Student: The target is a surface antigen domain-containing protein from Burkholderiales: MKRFLTIMVLLGGVATSVQAQSNLRFLQNTPISKFKGADTELLTKALNQALDTGEDGTPVTWKNNDTGSSGSITPSKDPEGRSNCRKALVKNRHQKLYNATEAVFCKANDKWKLVSN

The starting nanobody, numbered sequentially along its chain, is: QVQLVESGGGLVQAGGSLRLACIASGRTLEIYAFAWFRQAPGKEREFVAAIIWDEDSTYYGESVKGRFTISRDNAKNTVYLQMNRLKPEDTAVYFCAAVQGGSFYYDDPNSYHFWGQGTQVTVSS

Here is the predicted structure of the unmutated complex.
């Protein structure tokens, strides 16, 4: 899971593109490092939808044909059984580059926060 | 651990068809993509086809597009390569490859972590 990008977006959009790139250095050569702003908005919307209302095991998908970017988020139960947390399988694509990462998010102050990945 | 075993290779005349199979075993639920690569003597491995397991997205090398079809049977953990209108230039050892998680380029052999031992395809004139 791309910890920094998810945290920045889920914390009410405090993240900036400069801070996002700096926090994502360990994710070089992943699809998210190549996303445009519209791709990031689609990803964020799909992630929040999956965590807020998505059914366990059912993917929430997004796609941007203009950039060749797409992804899916599949929520499931928190491995530690915490009632305010969910696991997400996050799959992303940019053109030929694919990535799959699992991460756990917990809701605090009506915002999802990345806890582990 | 994932183990991959190819089958279905052999000798065929130009214009003919063959169907290759790649059977995966072990921790197969974590596989994100399968691919076929081929290698002729003295040449580098060439991308043939890839399938992204849970999206059914398929990709093909330019030299085989329109003639080869990659497909899967989830119940059997098997990936197929249907090869039609075979040419002598298709003669090679064909390898099945797989990748779990992380990042990968679907047409880059260096992205794939698991490989079969290969099956020979020979197309005679």
């Amino acid at each position: 899971m791309k910890r920094f990008l998810t945290i920045m977006v889920l914390l009410g959009g405090v993240a900036t593109s400069v801070q996002a790139q700096s926090n994502l250095r360990f994710l070089q050569n992943t699809p998210i490092s190549k996303f445009k702003g519209a791709d990031t908005e689609l990803l964020t919307k799909a992630l929040n939808q999956a965590l807020d209302t998505g059914e366990d095991g059912t993917p929430v998908t997004w796609k941007n044909n203009d950039t060749g970017s797409s992804g899916s988020i599949t929520p499931s139960k928190d491995p530690e059984g915490r009632s305010n947390c969910r696991k997400a399988l996050v799959k992303n694509r940019h053109q030929k580059l694919y990535n799959a990462t699992e991460a756990v998010f917990c809701k605090a102050n009506d915002k999802w926060k990345l806890v582990s990945n | 651990q994932v183990q991959l075993v190819e089958s279905g290779g052999g000798l065929v005349q130009a214009g003919g068809s063959l169907r290759l199979a790649c059977i995966a075993s072990g921790r197969t639920l974590e596989i994100y993509a399968f691919a076929w690569f081929r290698q002729a003597p003295g040449k580098e491995r060439e991308f043939v086809a890839a399938i992204i397991w849970d999206e059914d997205s398929t990709y093909y090398g330019e030299s085989v597009k329109g003639r080869f079809t990659i497909s899967r049977d989830n119940a059997k953990n098997t990936v197929y390569l249907q090869m039609n209108r075979l040419k002598p230039e298709d003669t090679a050892v064909y390898f099945c490859a797989a990748v779990q998680g992380g990042s990968f380029y679907y047409d880059d052999p260096n992205s794939y972590h698991f490989w079969g031992q290969g099956t020979q395809v020979t197309v005679s004139s």

Tutor: Every structure here is predicted, and each binding outcome is computed from those structures rather than measured.

Student: What does Y32H+S57D+G102Y do to the nanobody?

Tutor: It is predicted to diminish binding. In CDR1, binder Tyr32 rests against target Lys91, Tyr98, Asn99 and Ala100, whereas histidine only grazes Ala100. In CDR3, Tyr102 loses glycine's backbone hydrogen bond with target Ala100. The pose shifts, and new CDR2 contacts, from Asp57 to target Tyr98 and Trp53 to target Ala100, apparently cannot compensate. The starting sequence remains the working design.

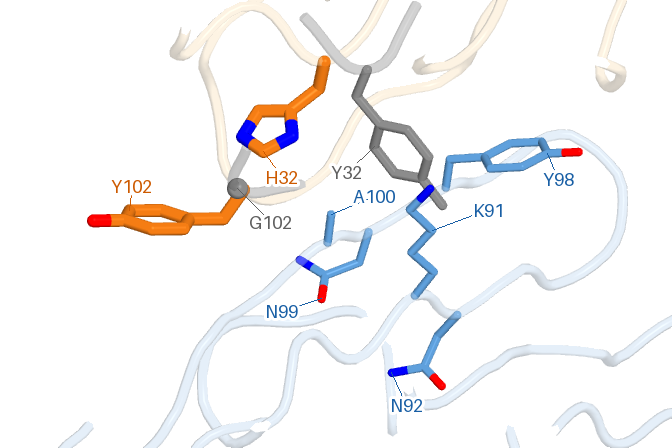
G102Y and Y32H near target Lys91, Tyr98, Asn99 and Ala100, with old side chains gray, new ones orange and target residues blue. Here and below, any dashes link polar atoms that lie close in one sampled model; only those that persist from model to model count as bonds in the text.

Student: How about Y59Q+G102S?

Tutor: Predicted affinity is higher, and this becomes the working design. Binder Tyr59, in CDR2, packs against and hydrogen-bonds to target Tyr98, while glutamine only brushes it and Arg93. Ser102 loses glycine's backbone bonds to target Asn99 and Ala100, though binder Tyr32 gains a bond to the Ala100 backbone. These changes are mostly losses and leave the improvement unexplained.

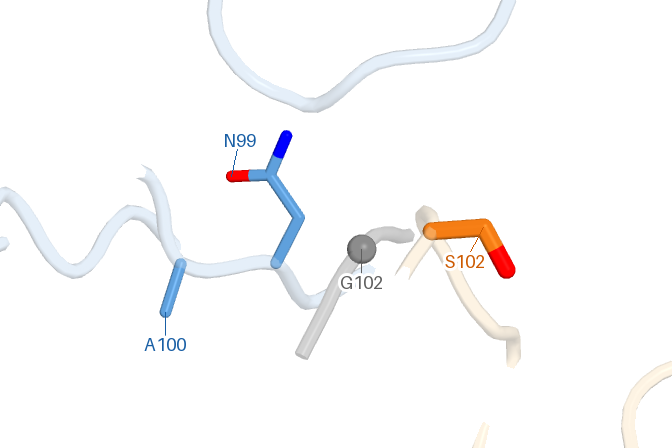
G102S beside target Asn99 and Ala100.

Student: What happens with S103N?

Tutor: It ranks worse than the working design. Serine at this CDR3 position hydrogen-bonds to target Asn99 and the backbone of Asn29. The longer asparagine keeps the Asn99 bond and leans on target Thr30, but misses Asn29, which may contribute to the drop.

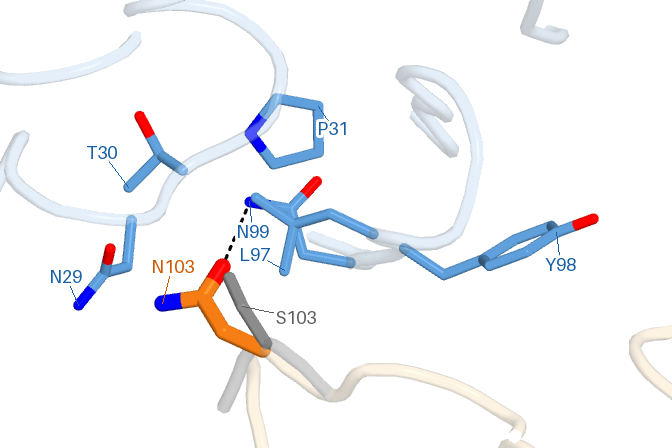
S103N with target Asn29, Thr30 and Asn99.

Student: And S103R+F104V?

Tutor: Predicted affinity is lower. Arg103 lies against target Asn99 without serine's hydrogen bonds. Val104 preserves the backbone pairing with target Tyr98 but lacks phenylalanine's packing there, and binder Tyr105 comes off target Lys96. Binder Gln59 and Ser102 gain hydrogen bonds, seemingly too little to offset this. Either replacement could be responsible.

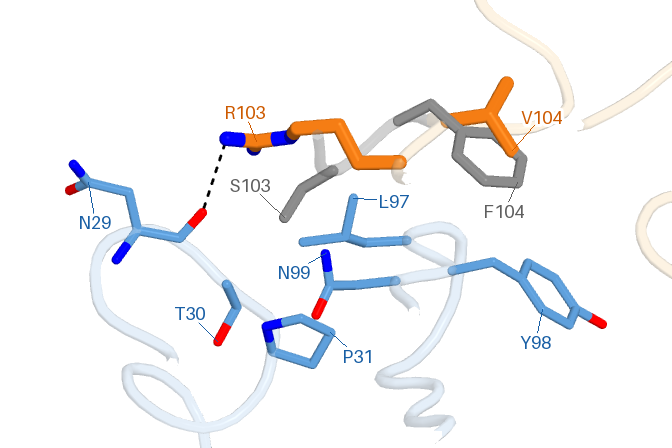
S103R and F104V near target Asn29, Tyr98 and Asn99.

Student: Does H113Q change anything?

Tutor: The ranking is essentially unchanged, so the working design keeps histidine. Neither residue makes lasting contact with the target from this end of CDR3. The bond from binder Tyr32 to the target Ala100 backbone disappears at no evident cost.

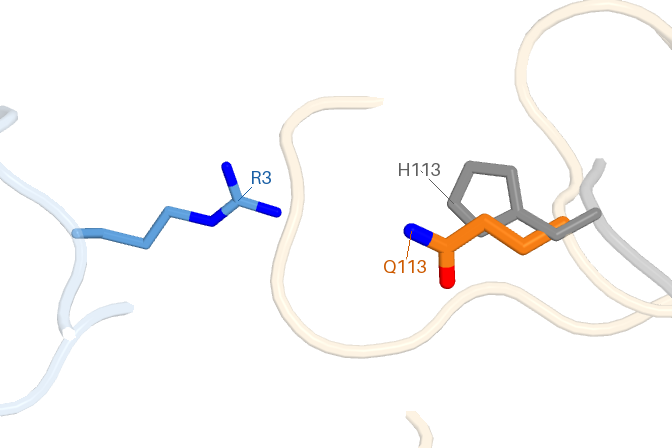
H113Q with target Arg3.

Student: What about Y106A?

Tutor: This variant ranks worse. Alanine retains this CDR3 position's backbone bond with target Lys96 and its contact with Tyr98, but loses tyrosine's packing against Lys96. Binder Gln59 gains a bond to target Tyr98, while Ser103 loses its bond to target Asn29. In this setting, the losses seem to weigh more.

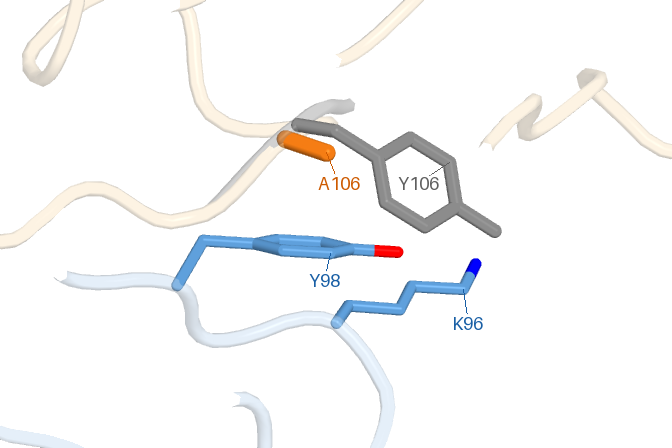
Y106A beside target Lys96 and Tyr98.

Student: How does S102F fare?

Tutor: It is predicted to diminish binding sharply. Both serine and phenylalanine only skim target Tyr98 and Asn99, so the contacts offer no explanation. Possibly a bulky ring is hard to accommodate in this part of CDR3.

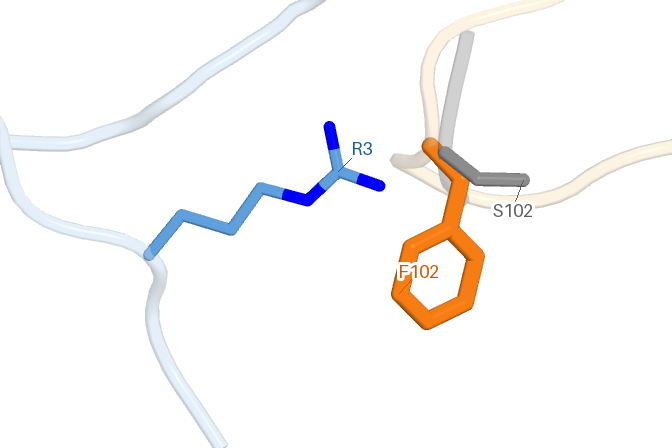
S102F with target Arg3.

Student: What comes of E55D+S103N?

Tutor: Predicted affinity is much lower. In CDR2, Glu55 has no stable contact, and the shorter aspartate just reaches target Lys91 and Tyr98. Asn103 keeps both of serine's bonds this time and adds packing against target Thr30, while binder Tyr32 loses its bond to target Ala100. Such modest changes do not account for so large a drop.

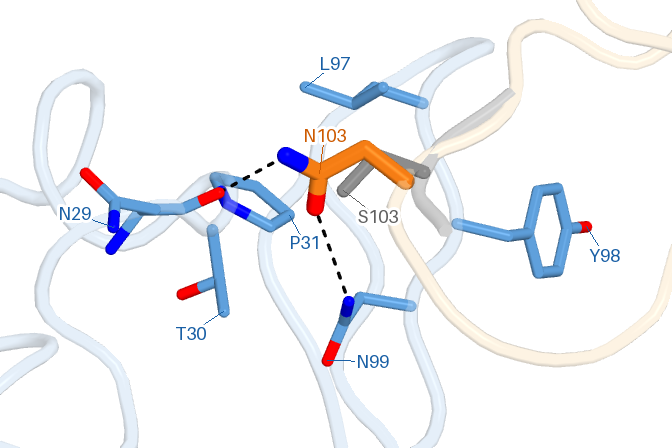
S103N among target Asn29, Thr30, Pro31 and Asn99.

Student: And S57Y?

Tutor: It ranks far worse. In the working design, CDR2's Ser57 hydrogen-bonds to target Tyr98, which the new tyrosine hardly meets. Both side chains carry a hydroxyl, but tyrosine holds it much farther from the backbone, probably out of position for that bond.

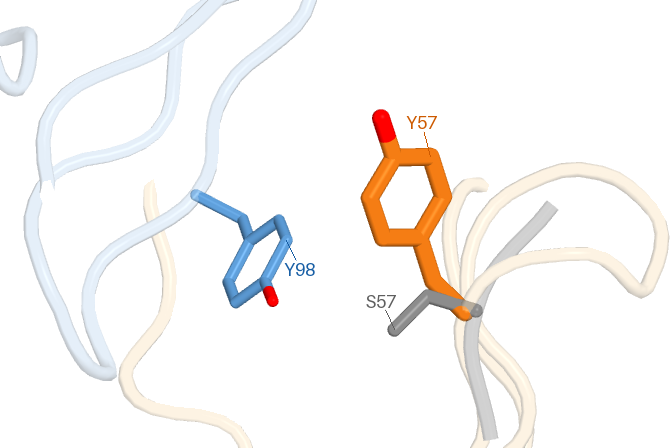
S57Y beside target Tyr98.

Student: What does V99T+S103N+Y106A do?

Tutor: It is predicted to boost binding, and all three replacements enter the working design. Binder position 99, in CDR3, has no persistent target contact as valine or threonine. Asn103 keeps the bonds to target Asn29 and Asn99 and adds packing against Asn99. Ala106 keeps its backbone bond with target Lys96, although it and binder Tyr105 no longer pack there, and binder Tyr32 loses its bond to target Ala100.

Meanwhile, binder Gln59 settles against target Tyr98, hydrogen-bonding to it and to the Gln95 backbone. S103N and Y106A each rank worse alone, so the benefit seems to depend on their combination or on Thr99, perhaps through loop shape.

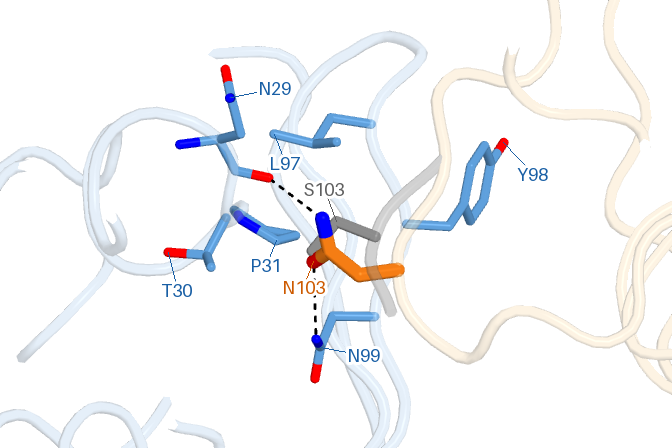
S103N with target Asn29, Thr30, Tyr98 and Asn99.

Student: How about W53A+N103K?

Tutor: Predicted affinity is far lower. In the working design, CDR2's Trp53 spreads across target Lys91, Tyr98, Asn99 and Ala100, while Asn103 bridges target Asn29 and Asn99. The variant cannot be placed reliably, so its contacts are unknown. Removing a broad ring and exchanging an amide for a long, charged side chain could both hurt.

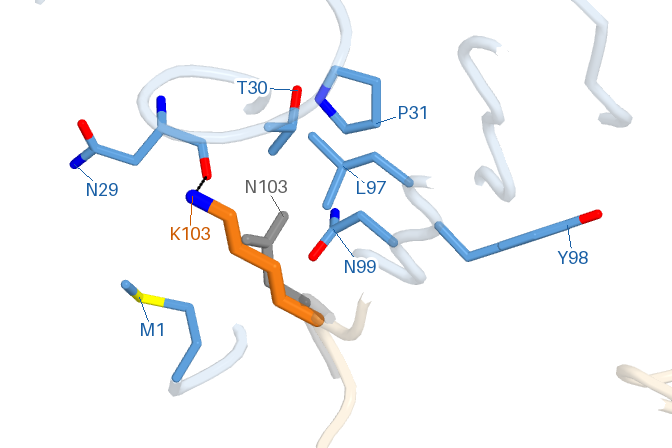
N103K with target Asn29, Thr30 and Asn99.

Student: What happens with Y32Q?

Tutor: It ranks better and is carried into the working design. By now binder Tyr32 only grazes target Ala100, and glutamine does likewise. Elsewhere, binder Gln59 gains packing against target Lys96. A flexible polar residue may suit a spot where the ring has little to cover, though the local contacts do not establish that.

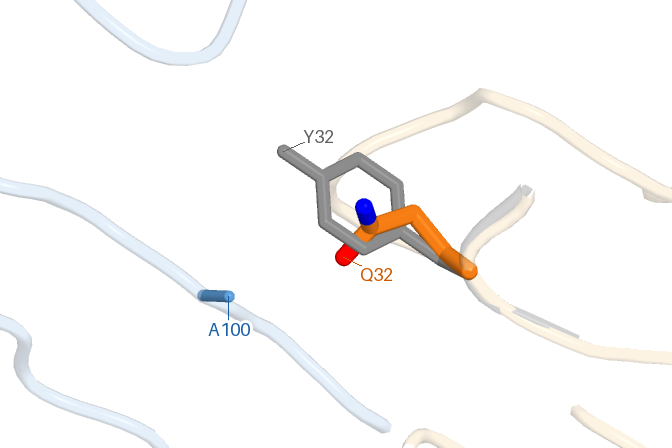
Y32Q beside target Ala100.

Student: And I52Y+S102T+Y105T?

Tutor: That is predicted to diminish binding greatly. CDR2's Ile52 packs against target Tyr98, and tyrosine additionally reaches Arg93 and the Gln95 backbone. Thr102 adds packing against target Ala100, and Thr105 keeps tyrosine's contacts with target Lys96 and Leu97. However, the pose shifts: binder Trp53 leaves target Asn99 and Ala100, and Gln59 loses its bond to target Tyr98, although Gln32 gains one. The new contacts may displace more valuable ones.

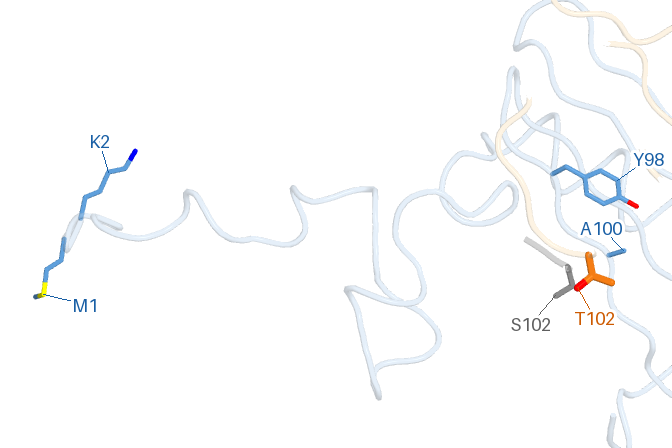
S102T near target Tyr98 and Ala100.

Student: Where does W53D+S102Q+A106M rank?

Tutor: It ranks worse. Asp53 trades tryptophan's broad coverage for a salt bridge with target Lys91. Gln102 adds a backbone bond to target Asn99, and Met106 packs against target Arg93 and Lys96 instead of Tyr98. Binder Thr58 and Gln59 bond to target Arg93, with Gln59 abandoning target Gln95 and Tyr98. The new polar contacts appear to be a poor exchange for surrounding Tyr98.

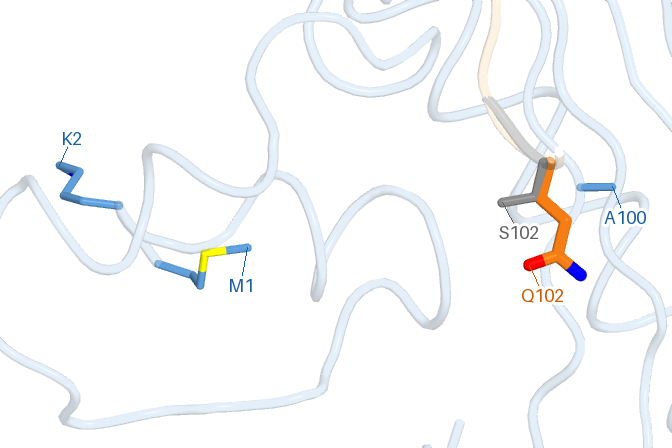
S102Q with target Met1, Lys2 and Ala100.

Student: What does I52F do?

Tutor: Predicted affinity is much lower. Phenylalanine keeps isoleucine's contact with target Tyr98 and adds Lys91, but neighboring binder Trp53 loses target Asn99 and Ala100. The Tyr52 variant shows the same loss, suggesting that a ring at 52 crowds the tryptophan out of place.

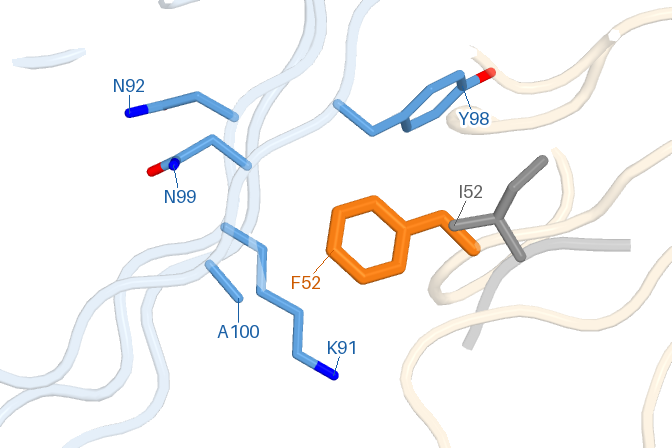
I52F near target Lys91, Tyr98, Asn99 and Ala100.

Student: How does W53Y+N103H+F104D fare?

Tutor: It ranks far worse, and its pose is too uncertain to read contacts from. The variant shrinks the binder's ring at 53, removes the amide linking target Asn29 and Asn99, and puts a charge where Phe104 meets target Tyr98. Any of these might contribute.

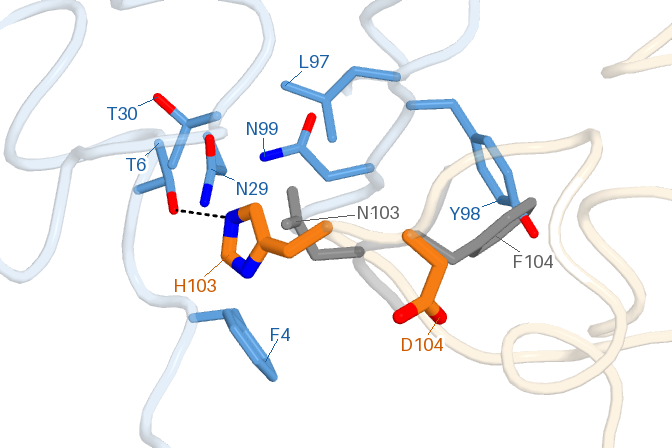
N103H and F104D with target Asn29, Thr30, Tyr98 and Asn99.

Student: What about T58I+S102T+F104W?

Tutor: It is predicted to diminish binding substantially. In CDR2, Ile58 loses threonine's faint touch on target Tyr98. Thr102 adds a backbone bond to target Asn99, and Trp104 extends from target Tyr98 onto Asn99. Binder Asn103 stops packing there, and Gln59 comes off target Lys96. The larger ring may compete with its neighbor, but its effect is not isolated.

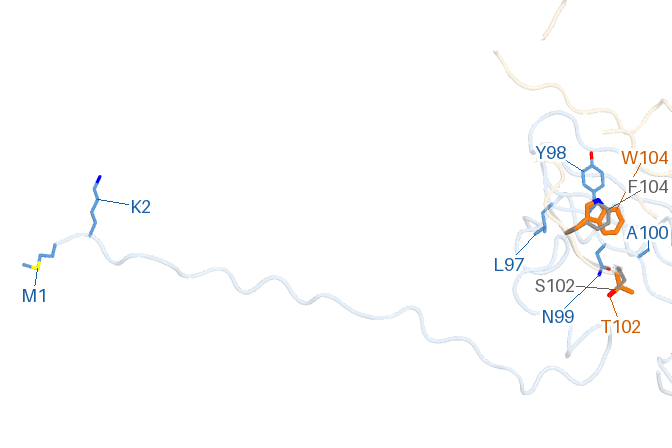
F104W and S102T near target Tyr98, Asn99 and Ala100.

Student: And Q59M+N103S+F104I?

Tutor: Predicted affinity is far lower. Met59 still lies against target Lys96 but, lacking an amide, loses the bonds to target Gln95 and Tyr98. Ser103 retains only the bond to target Asn99. Ile104 pairs with the target Tyr98 backbone without packing against that residue. Together these losses plausibly explain the drop, despite an added backbone bond from binder Ser102.

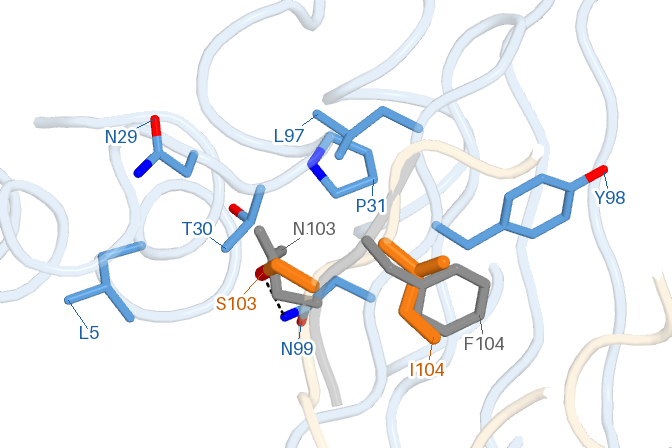
N103S and F104I with target Asn29, Thr30, Tyr98 and Asn99.

Student: Which design is best overall?

Tutor: The working design carrying Y32Q+Y59Q+V99T+G102S+S103N+Y106A ranks far better than the start, and its interface is predicted with confidence. Its sequence is: QVQLVESGGGLVQAGGSLRLACIASGRTLEIQAFAWFRQAPGKEREFVAAIIWDEDSTQYGESVKGRFTISRDNAKNTVYLQMNRLKPEDTAVYFCAATQGSNFYADDPNSYHFWGQGTQVTVSS

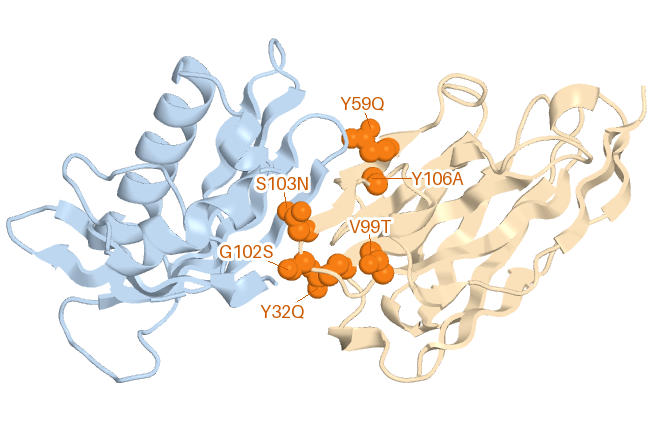
The whole final complex, with the target pale blue, the binder pale orange and side chains that differ from the start as orange spheres.

Student: So what does this target want from a binder?

Tutor: The predictions favor a CDR3 that runs alongside the target from Lys96 to Ala100. Binder positions 102, 104 and 106 pair backbone to backbone with target Ala100, Tyr98 and Lys96, respectively. A small residue such as serine suits 102, and phenylalanine at 104 covers target Tyr98. Asparagine at 103 links target Asn29 and Asn99, though it and Ala106 are favored only in the combination with binder Thr99. Binder Tyr105 and Asp107 add packing around target Lys96.

In CDR2, the predictions favor enclosing target Tyr98 with a compact hydrophobic Ile52, a broad aromatic Trp53 and a hydrogen-bonding Gln59. With that arrangement in place, glutamine is preferred to tyrosine at binder position 32.

The clearest things to avoid are aromatic rings at binder positions 52, 57 and 102, where single replacements greatly lower predicted affinity. Variants replacing Trp53 or Phe104 also rank worse, although always with other replacements present. Added contacts are not favored when they come at the expense of the packing around target Tyr98 and Asn99.